The target was a DUF1292 domain-containing protein from Tissierellia, possibly just one domain of it: MPEKHIFYDALGNEIEFVVKAKFNFDDQEYVALLPAKEIDALTYILKIEMNDDGEEVLVHVDDEELEEATDIYEEIIKNHLQ

The starting binder was an antibody Fv: VH: DVQLQESGPSLVKPSQTLSLTCSVTGDSITRQTWSWIRKFPGNRLEYMGYVDQSGLRYYNPSLKSRISITRDTSKNQYYLDLNSVTTEDTATYYCANLKYGYWGQGTLVTVSA VL: DIVLTQSPATLSVTPGNSVSLSCRASQSVGDSLHWYQQKSHESPRLLIKAASTLNSGIPSRFSGSGSGTDFTLSINSVETEDFGMYFCQQVKLFSVTFGGGTKLEIK

A model of the two together, with the target as the first chain:
């Protein structure tokens, strides 16, 4: 079921994303996002963290963590297609 | 009128954490997206990351897990922490609102033993 | 990762002449490319938003053009206060990068 979220870029513009998956790896929670309006969009994988106020925040991951999280996401998509 | 001002130490030792504060006046930090940028010797600019109006953080992947950007809405301030610094982190650090092109005056941080 | 390549690295010009500065993106950024000026000991100054929109308070001798991957900042009749560094910046989704800069200096 596609779930849509509004995020903001560095200029404060709204960016609409479709949530493709939420998954866990190594006790960290991740979300895979696809820009809703961009025709040639790539899927973004971000980490979900909890701030000091108890709110969920999305954080970029470095290249090494992104590689690992992408492998997990691709397994999820592969299994879902079955 | 929105104004931004960086504050923090001008000298940090290698392996320590560089911590800076941006004080914002003229608007609430919950209404805008706020950035950290640094300029190295030789005039190279590097975008470090931002916190958006909902409190979501976005970091340049090249900084890996060394960077943290936080905010305190009650003080109308946001912060930069850069862990495990080396002399290569010597730069002028700016806080900025990129939408309107408002930048702080910049603060030179030197990483040296 | 989106790389912005600026050319030339240094541009020498006599005041009164016109110049064009180039910024090339490694992949399309649509029109989400911005131009900054930075003079010695000053903070960056936003000149052009979204490829071609002149920022408030910027003289009309500055203009921007281009889309996708190829962008140009033009300065018609360069004035002495225009000398300094010029940077392009892209903002696409979560990504923000700067070009390496062009130094505009007096000939």
């Amino acid at each position: 079921m596609p779930e849509k979220h509004i995020f903001y870029d560095a200029l404060g513009n709204e960016i609409e994303f479709v949530v493709k998956a939420k998954f866990n790896f190594d006790d960290q929670e991740y979300v895979a996002l696809l820009p809703a309006k961009e025709i040639d969009a790539l899927t973004y994988i971000l980490k979900i963290e909890m701030n000091d106020d108890g709110e969920e925040v999305l954080v970029h991951v470095d290249d090494e963590e992104l590689e690992e999280a992408t492998d997990i996401y691709e397994e999820i998509i592969k299994n879902h297609l079955q | 009128d929105v104004q931004l001002q960086e504050s923090g130490p001008s000298l940090v030792k290698p392996s320590q954490t560089l911590s800076l504060t941006c004080s914002v006046t003229g608007d609430s930090i919950t209404r805008q997206t706020w950035s950290w940028i640094r300029k190295f010797p030789g005039n190279r600019l590097e975008y470090m990351g931002y916190v958006d109006q909902s409190g979501l953080r976005y970091y340049n992947p090249s900084l890996k897990s060394r960077i943290s950007i936080t905010r305190d809405t009650s003080k109308n301030q946001y912060y930069l922490d850069l862990n495990s610094v080396t002399t290569e982190d010597t730069a002028t650090y700016y806080c900025a609102n990129l939408k309107y092109g408002y930048w702080g005056q910049g603060t030179l941080v030197t990483v040296s033993a | 990762d989106i790389v912005l390549t600026q050319s030339p690295a240094t541009l020498s010009v006599t005041p009164g002449n016109s110049v064009s500065l180039s910024c090339r993106a490694s992949q399309s950024v649509g029109d989400s490319l911005h131009w900054y000026q930075q003079k010695s000991h000053e903070s960056p100054r936003l000149l052009i938003k979204a490829a071609s929109t002149l920022n408030s308070g910027i003289p009309s001798r500055f203009s921007g053009s281009g889309s996708g991957t190829d962008f140009t900042l033009s300065i018609n009749s360069v004035e002495t206060e225009d000398f300094g560094m010029y940077f392009c910046q892209q903002v696409k989704l979560f990504s923000v990068t700067f070009g390496g800069g062009t130094k505009l200096e007096i000939k």

The site lay mostly on strands and loops. The binder's CDR-H2 ran alongside target Y8 and V57 to H60, while CDR-L3 met a hydrophobic patch around F17 and Y44. Binder residues are marked VH or VL and numbered sequentially along each chain; unmarked residues are the target's. Every structure and binding effect here was computed, and none was measured.

## Variant 1

We begin with VH L56->K + VH Y58->F. The leucine had rested on F7, V57 and L58, the tyrosine on H60. Scored against the target, the variant showed essentially no change in predicted affinity, so the start remained the running best. The lysine kept only F7, while the phenylalanine met F7 and L58, perhaps compensating.

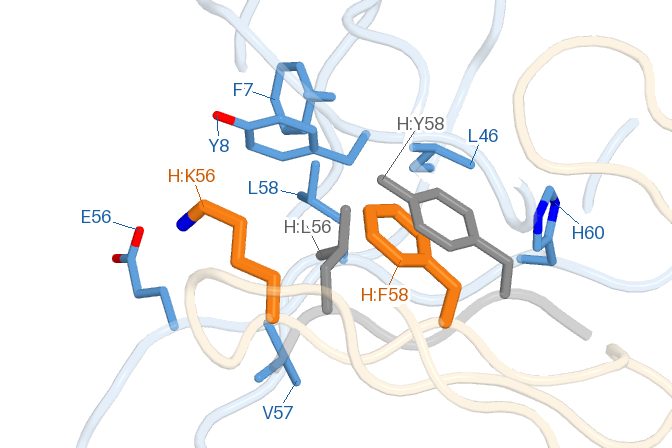
VH L56->K + VH Y58->F near F7, L58 and H60, with old side chains gray, new ones orange and target residues blue. Throughout, dashed lines are the polar contacts of just the one model drawn; the text counts only contacts that most of the models share.

## Variant 2

In VH R57->F + VH L98->W, the arginine had shared a backbone hydrogen bond with L58, and the leucine had grazed A10 and L11. The modelling left affinity lower. No reliable pose emerged to explain why.

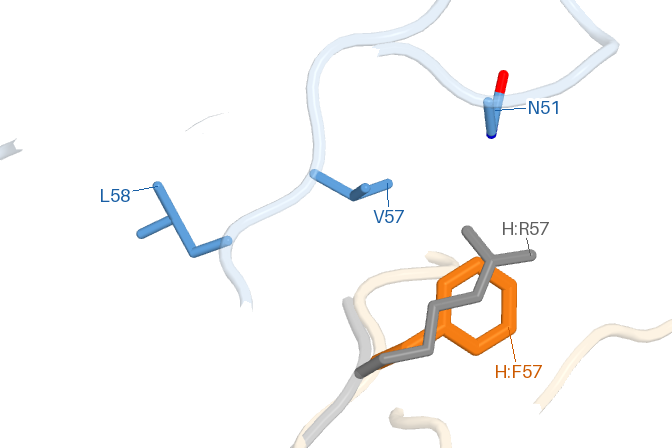
VH R57->F near N51, V57 and L58, laid onto the earlier pose.

## Variant 3

Next came VH Y50->I + VL L93->V. The tyrosine had hydrogen-bonded to Y8's backbone and covered D9 and A10; the leucine had touched I15 and Y44. Predicted binding was weaker than for the running best. The placement was uncertain, though isoleucine lacks the hydroxyl for that bond.

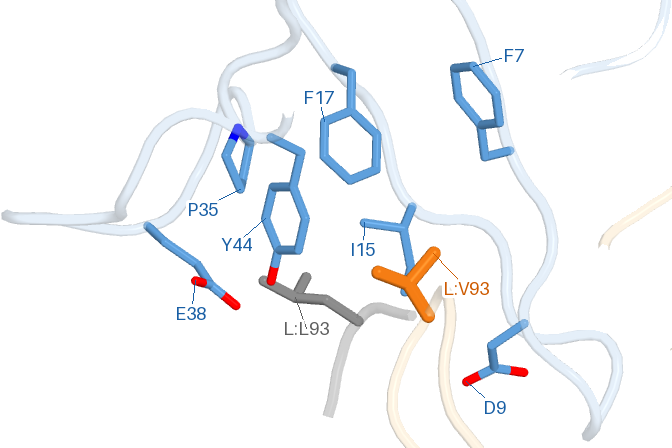
VL L93->V near I15, F17 and Y44.

## Variant 4

With VH S54->I + VH L56->G, a serine skimming E55 and the leucine on F7, V57 and L58 were replaced. This scored as a predicted gain in affinity and became the running best. The isoleucine lay against Y8 and V57, its backbone bonding to N51, while VH R57 added a backbone bond with H60. Moving bulk from VH 56 to VH 54 may have seated the loop more closely.

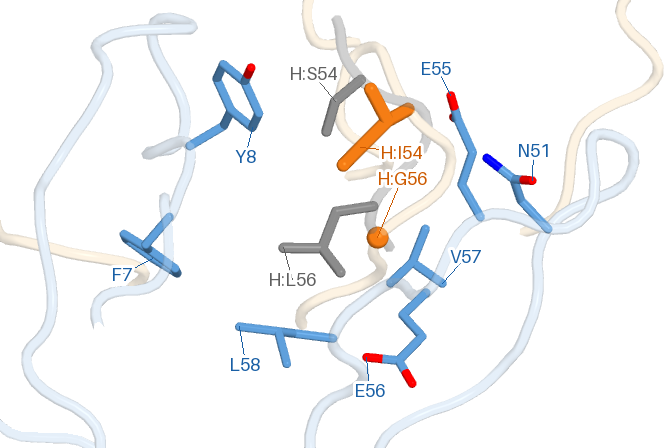
VH S54->I + VH L56->G near Y8, N51 and V57.

## Variant 5

For VH T33->Y + VH I54->Q, the threonine had sat on A10, and the isoleucine on Y8 and V57. The swaps seemed to leave computed affinity about where it was, and were not kept. The glutamine retained only the backbone bond to N51. The tyrosine reached Y8 and G12 as VH Y50, VH D52 and VH Q53 lost their packing on Y8, plausibly an even trade.

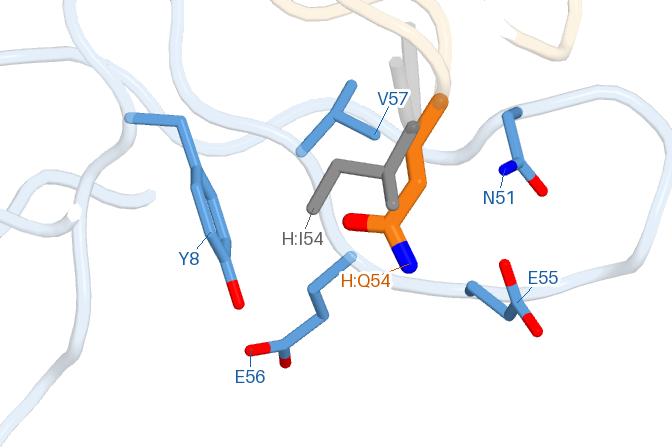
VH I54->Q near Y8, N51 and V57.

## Variant 6

In VH D52->I + VL L93->W, the aspartate had touched Y8, and the leucine Y44. Modelled binding strength fell below the running best's. The isoleucine still met Y8, and the tryptophan spread across I15, P35, E38 and Y44. But VH I54 left Y8 and VH R57 lost its bond with H60, so the wider coverage may have come at CDR-H2's expense.

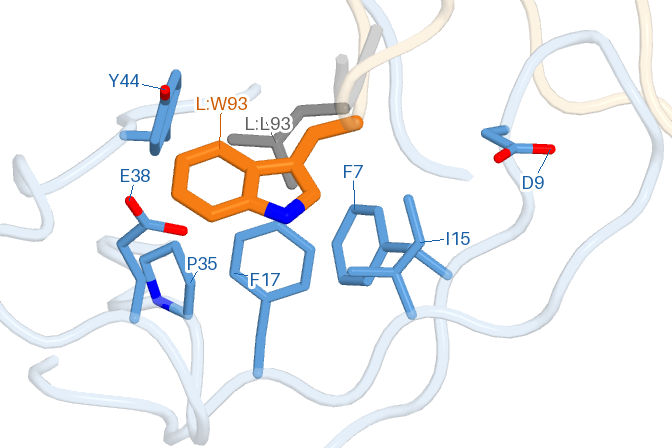
VL L93->W near I15, P35, E38 and Y44.

## Variant 7

VH T33->Y + VH I54->S + VH Y59->Q altered the threonine on A10, the isoleucine on Y8 and V57, and a tyrosine whose backbone bonded to H60. The score indicated a loss in predicted affinity. The new tyrosine again appeared to displace its neighbours from Y8, and the serine kept just the N51 bond. The glutamine hardly reached H60, which may separate this result from variant 5.

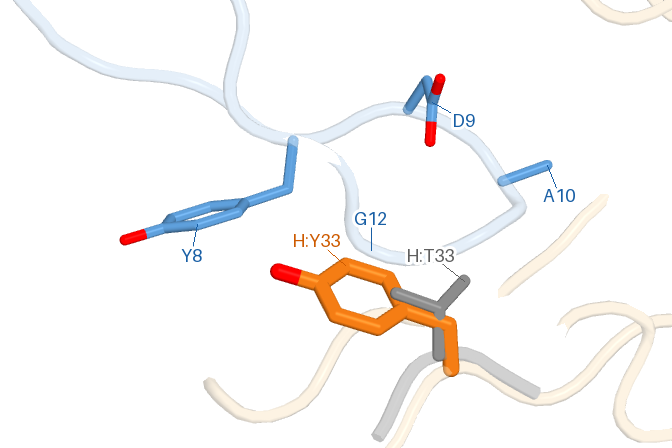
VH T33->Y near Y8, A10 and G12.

## Variant 8

Then came VH D52->W + VH I54->H + VH G56->F. The aspartate and isoleucine had shared Y8, and the glycine had brushed V57 and L58. Expected affinity came out lower. The tryptophan met Y8 and the phenylalanine F7 and L58, but the histidine made little contact and VH R57 lost its bond with L58. Three added rings probably crowded the loop.

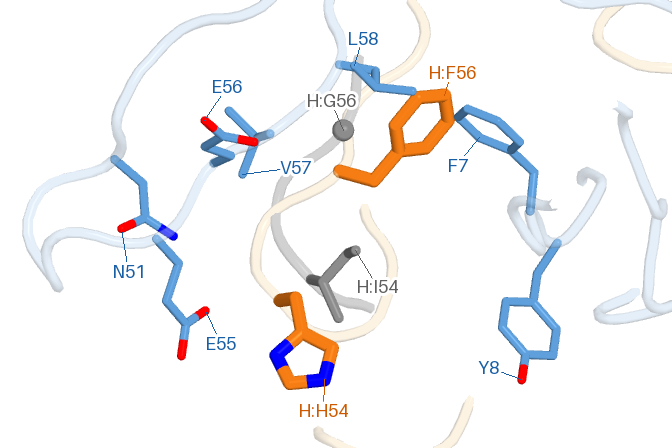
VH I54->H + VH G56->F near F7, N51, V57 and L58.

## Variant 9

In VH T33->V + VH S35->P + VH Y59->N, the threonine had rested on A10, the serine had just reached it, and the tyrosine's backbone had bonded to H60. Predicted binding was far stronger, making this the running best.

The valine covered A10 and G12, the asparagine lay against H60, and VL V91 gained D9 and A10. VH R57 now also formed a salt bridge with E49. Replacing threonine's hydroxyl with a methyl plausibly suited the small, nonpolar A10, while the proline, with no steady contact, could have acted indirectly. No swap was tested alone, so none can claim the gain.

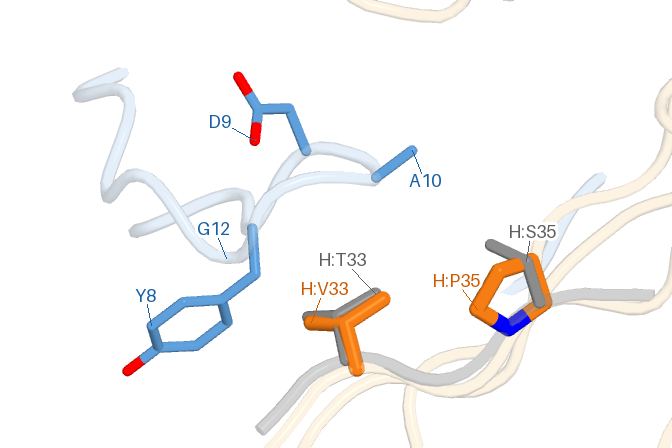
VH T33->V + VH S35->P near A10 and G12.

## Variant 10

VH Y50->R + VH Q53->E + VH R57->Y changed two residues contacting Y8 and the arginine paired with E49. Against the target, it scored a large predicted loss. No trustworthy pose resulted, though the salt bridge would necessarily be gone, and glutamate may suit this acidic target poorly.

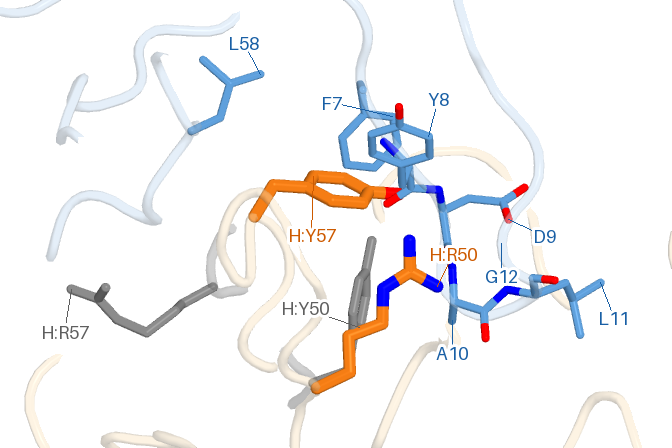
VH Y50->R + VH R57->Y near Y8, A10 and L58, laid onto the earlier pose.

## Variant 11

In VH G56->I + VL L93->I, the glycine had skimmed V57 and L58, and the leucine had touched F17, P35 and Y44. The pair left modelled affinity much lower. VL I93 traded P35 for I15, and VH I56 made only glancing contacts. The binder shifted: VH I54 lost N51 and V57, and VH R57 switched from E49 to E55. A branched side chain may not fit where glycine sat.

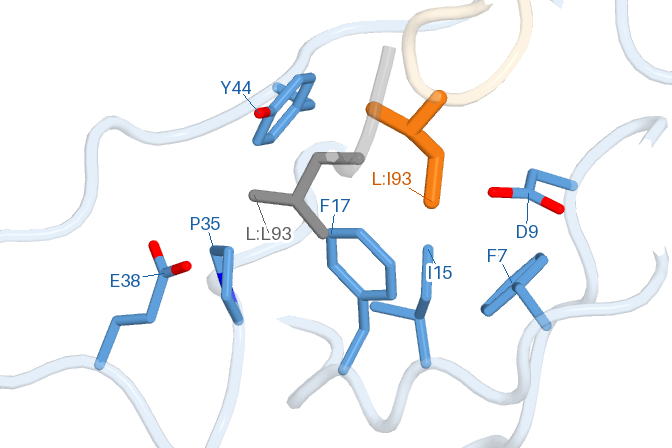
VL L93->I near I15, F17, P35 and Y44.

## Variant 12

With VH R57->D + VH L98->Y, the arginine had engaged E49 and L58 to H60, while the leucine scarcely met A10 and L11. Computed binding strength was far below the running best's. There was no dependable pose, but aspartate would presumably repel E49.

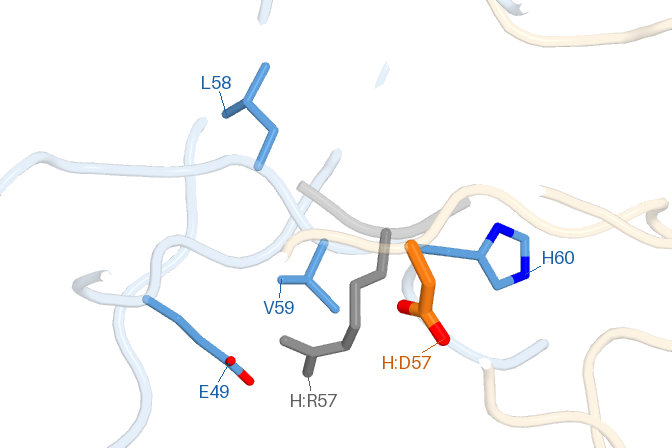
VH R57->D near E49 and L58 to H60, laid onto the earlier pose.

## Variant 13

VH V33->N + VH Q53->K + VH G56->V replaced the valine on A10 and G12, the glutamine on Y8, and the glycine beside V57 and L58. The prediction was a steep loss in affinity. The asparagine bonded to D9's backbone, the lysine kept Y8, and the new valine pressed on V57 and L58. VH R57 lost both backbone bonds, suggesting that filling this space pushed the loop away.

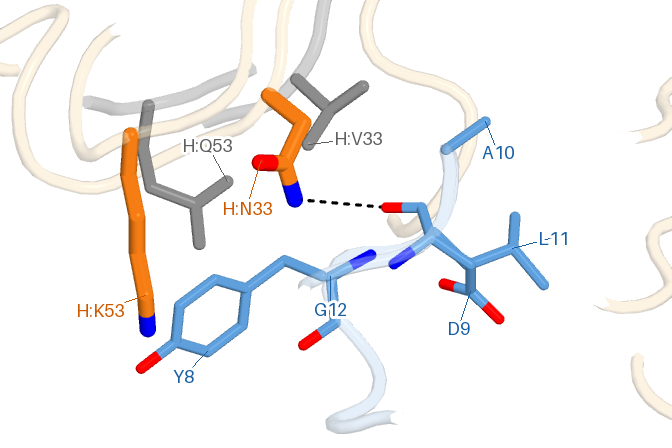
VH V33->N + VH Q53->K near Y8, D9 and A10.

## Variant 14

In VH G55->T + VH K99->E + VL S32->D, the glycine had grazed V57, the lysine had lain on L11, and the serine had brushed L11. It would seem from the model that affinity dropped sharply. With the pose unresolved, repulsion between the added acids and an acidic target is only a guess.

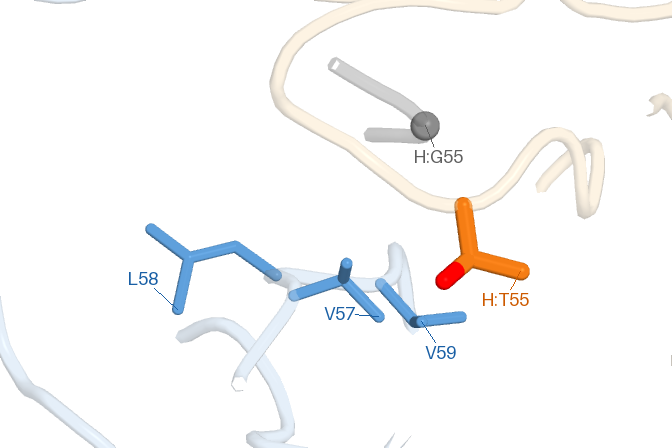
VH G55->T near V57, L58 and V59.

## Variant 15

For VH R57->Y + VH Y58->I, the arginine had held E49 and L58 to H60, and the tyrosine had covered F7 and L58. Predicted binding was much weaker than for the running best. The new tyrosine kept L58 and V59 but lost E49 and H60, and the isoleucine only grazed L46. Losing both charge pairing and aromatic packing probably hurt.

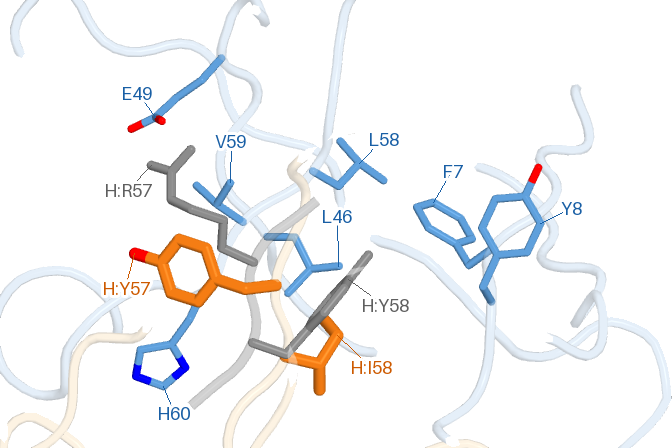
VH R57->Y + VH Y58->I near F7, E49 and L58.

## Variant 16

VH R57->Y + VH Y58->Q + VL V96->M changed the same two residues and a valine at the edge of A10. It scored a large loss in predicted affinity. The tyrosine hydrogen-bonded to E49, the glutamine bonded to the backbone of L58 and H60, and the methionine reached A10. These contacts apparently could not replace the salt bridge and the ring on F7.

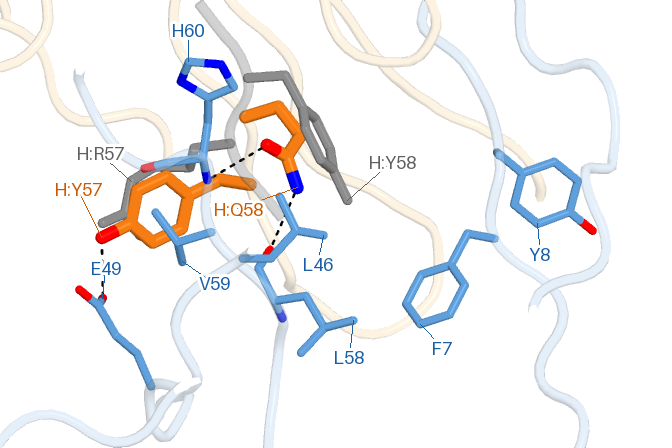
VH R57->Y + VH Y58->Q near F7, E49, L58 and H60.

## What the predictions favored

The overall best was variant 9, carrying VH T33->V + VH S35->P + VH S54->I + VH L56->G + VH Y59->N: VH: DVQLQESGPSLVKPSQTLSLTCSVTGDSITRQVWPWIRKFPGNRLEYMGYVDQIGGRYNNPSLKSRISITRDTSKNQYYLDLNSVTTEDTATYYCANLKYGYWGQGTLVTVSA VL: DIVLTQSPATLSVTPGNSVSLSCRASQSVGDSLHWYQQKSHESPRLLIKAASTLNSGIPSRFSGSGSGTDFTLSINSVETEDFGMYFCQQVKLFSVTFGGGTKLEIK

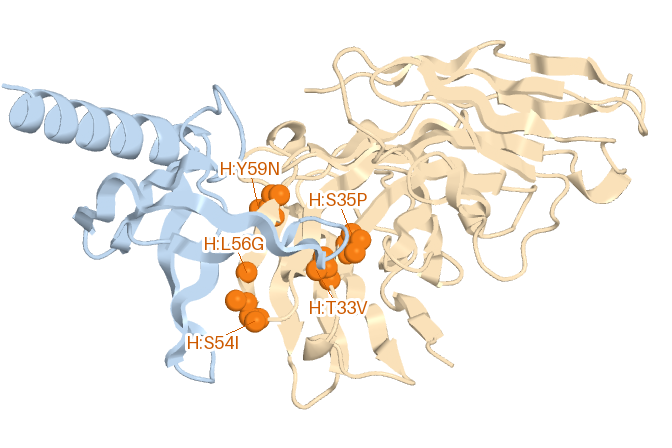
The final complex, with the target pale blue, the binder pale orange and changed side chains as orange spheres.

Its interface was confidently modelled, and its predicted binding far exceeded the start's. Because swaps always came in groups, the preferences below are inferences.

The predictions favored a close-fitting CDR-H2: tyrosine at VH 50 bonding to Y8's backbone, a hydrophobic isoleucine at VH 54 on Y8 and V57, and glycine beside it at VH 56. They favored arginine at VH 57, pairing with E49 while its backbone bonded to L58 and H60, and an aromatic ring at VH 58 on F7 and L58. Around that core, a compact valine at VH 33 covered A10 and G12, accompanied by VH P35 and VH N59, while VL L93 and VL F94 supplied hydrophobic contact with F17 and Y44.

They disfavored variants that replaced VH R57, refilled VH 56 once VH I54 was present, or added acidic side chains. Extra contacts seemed to count for little when they loosened CDR-H2's hold on the target's backbone.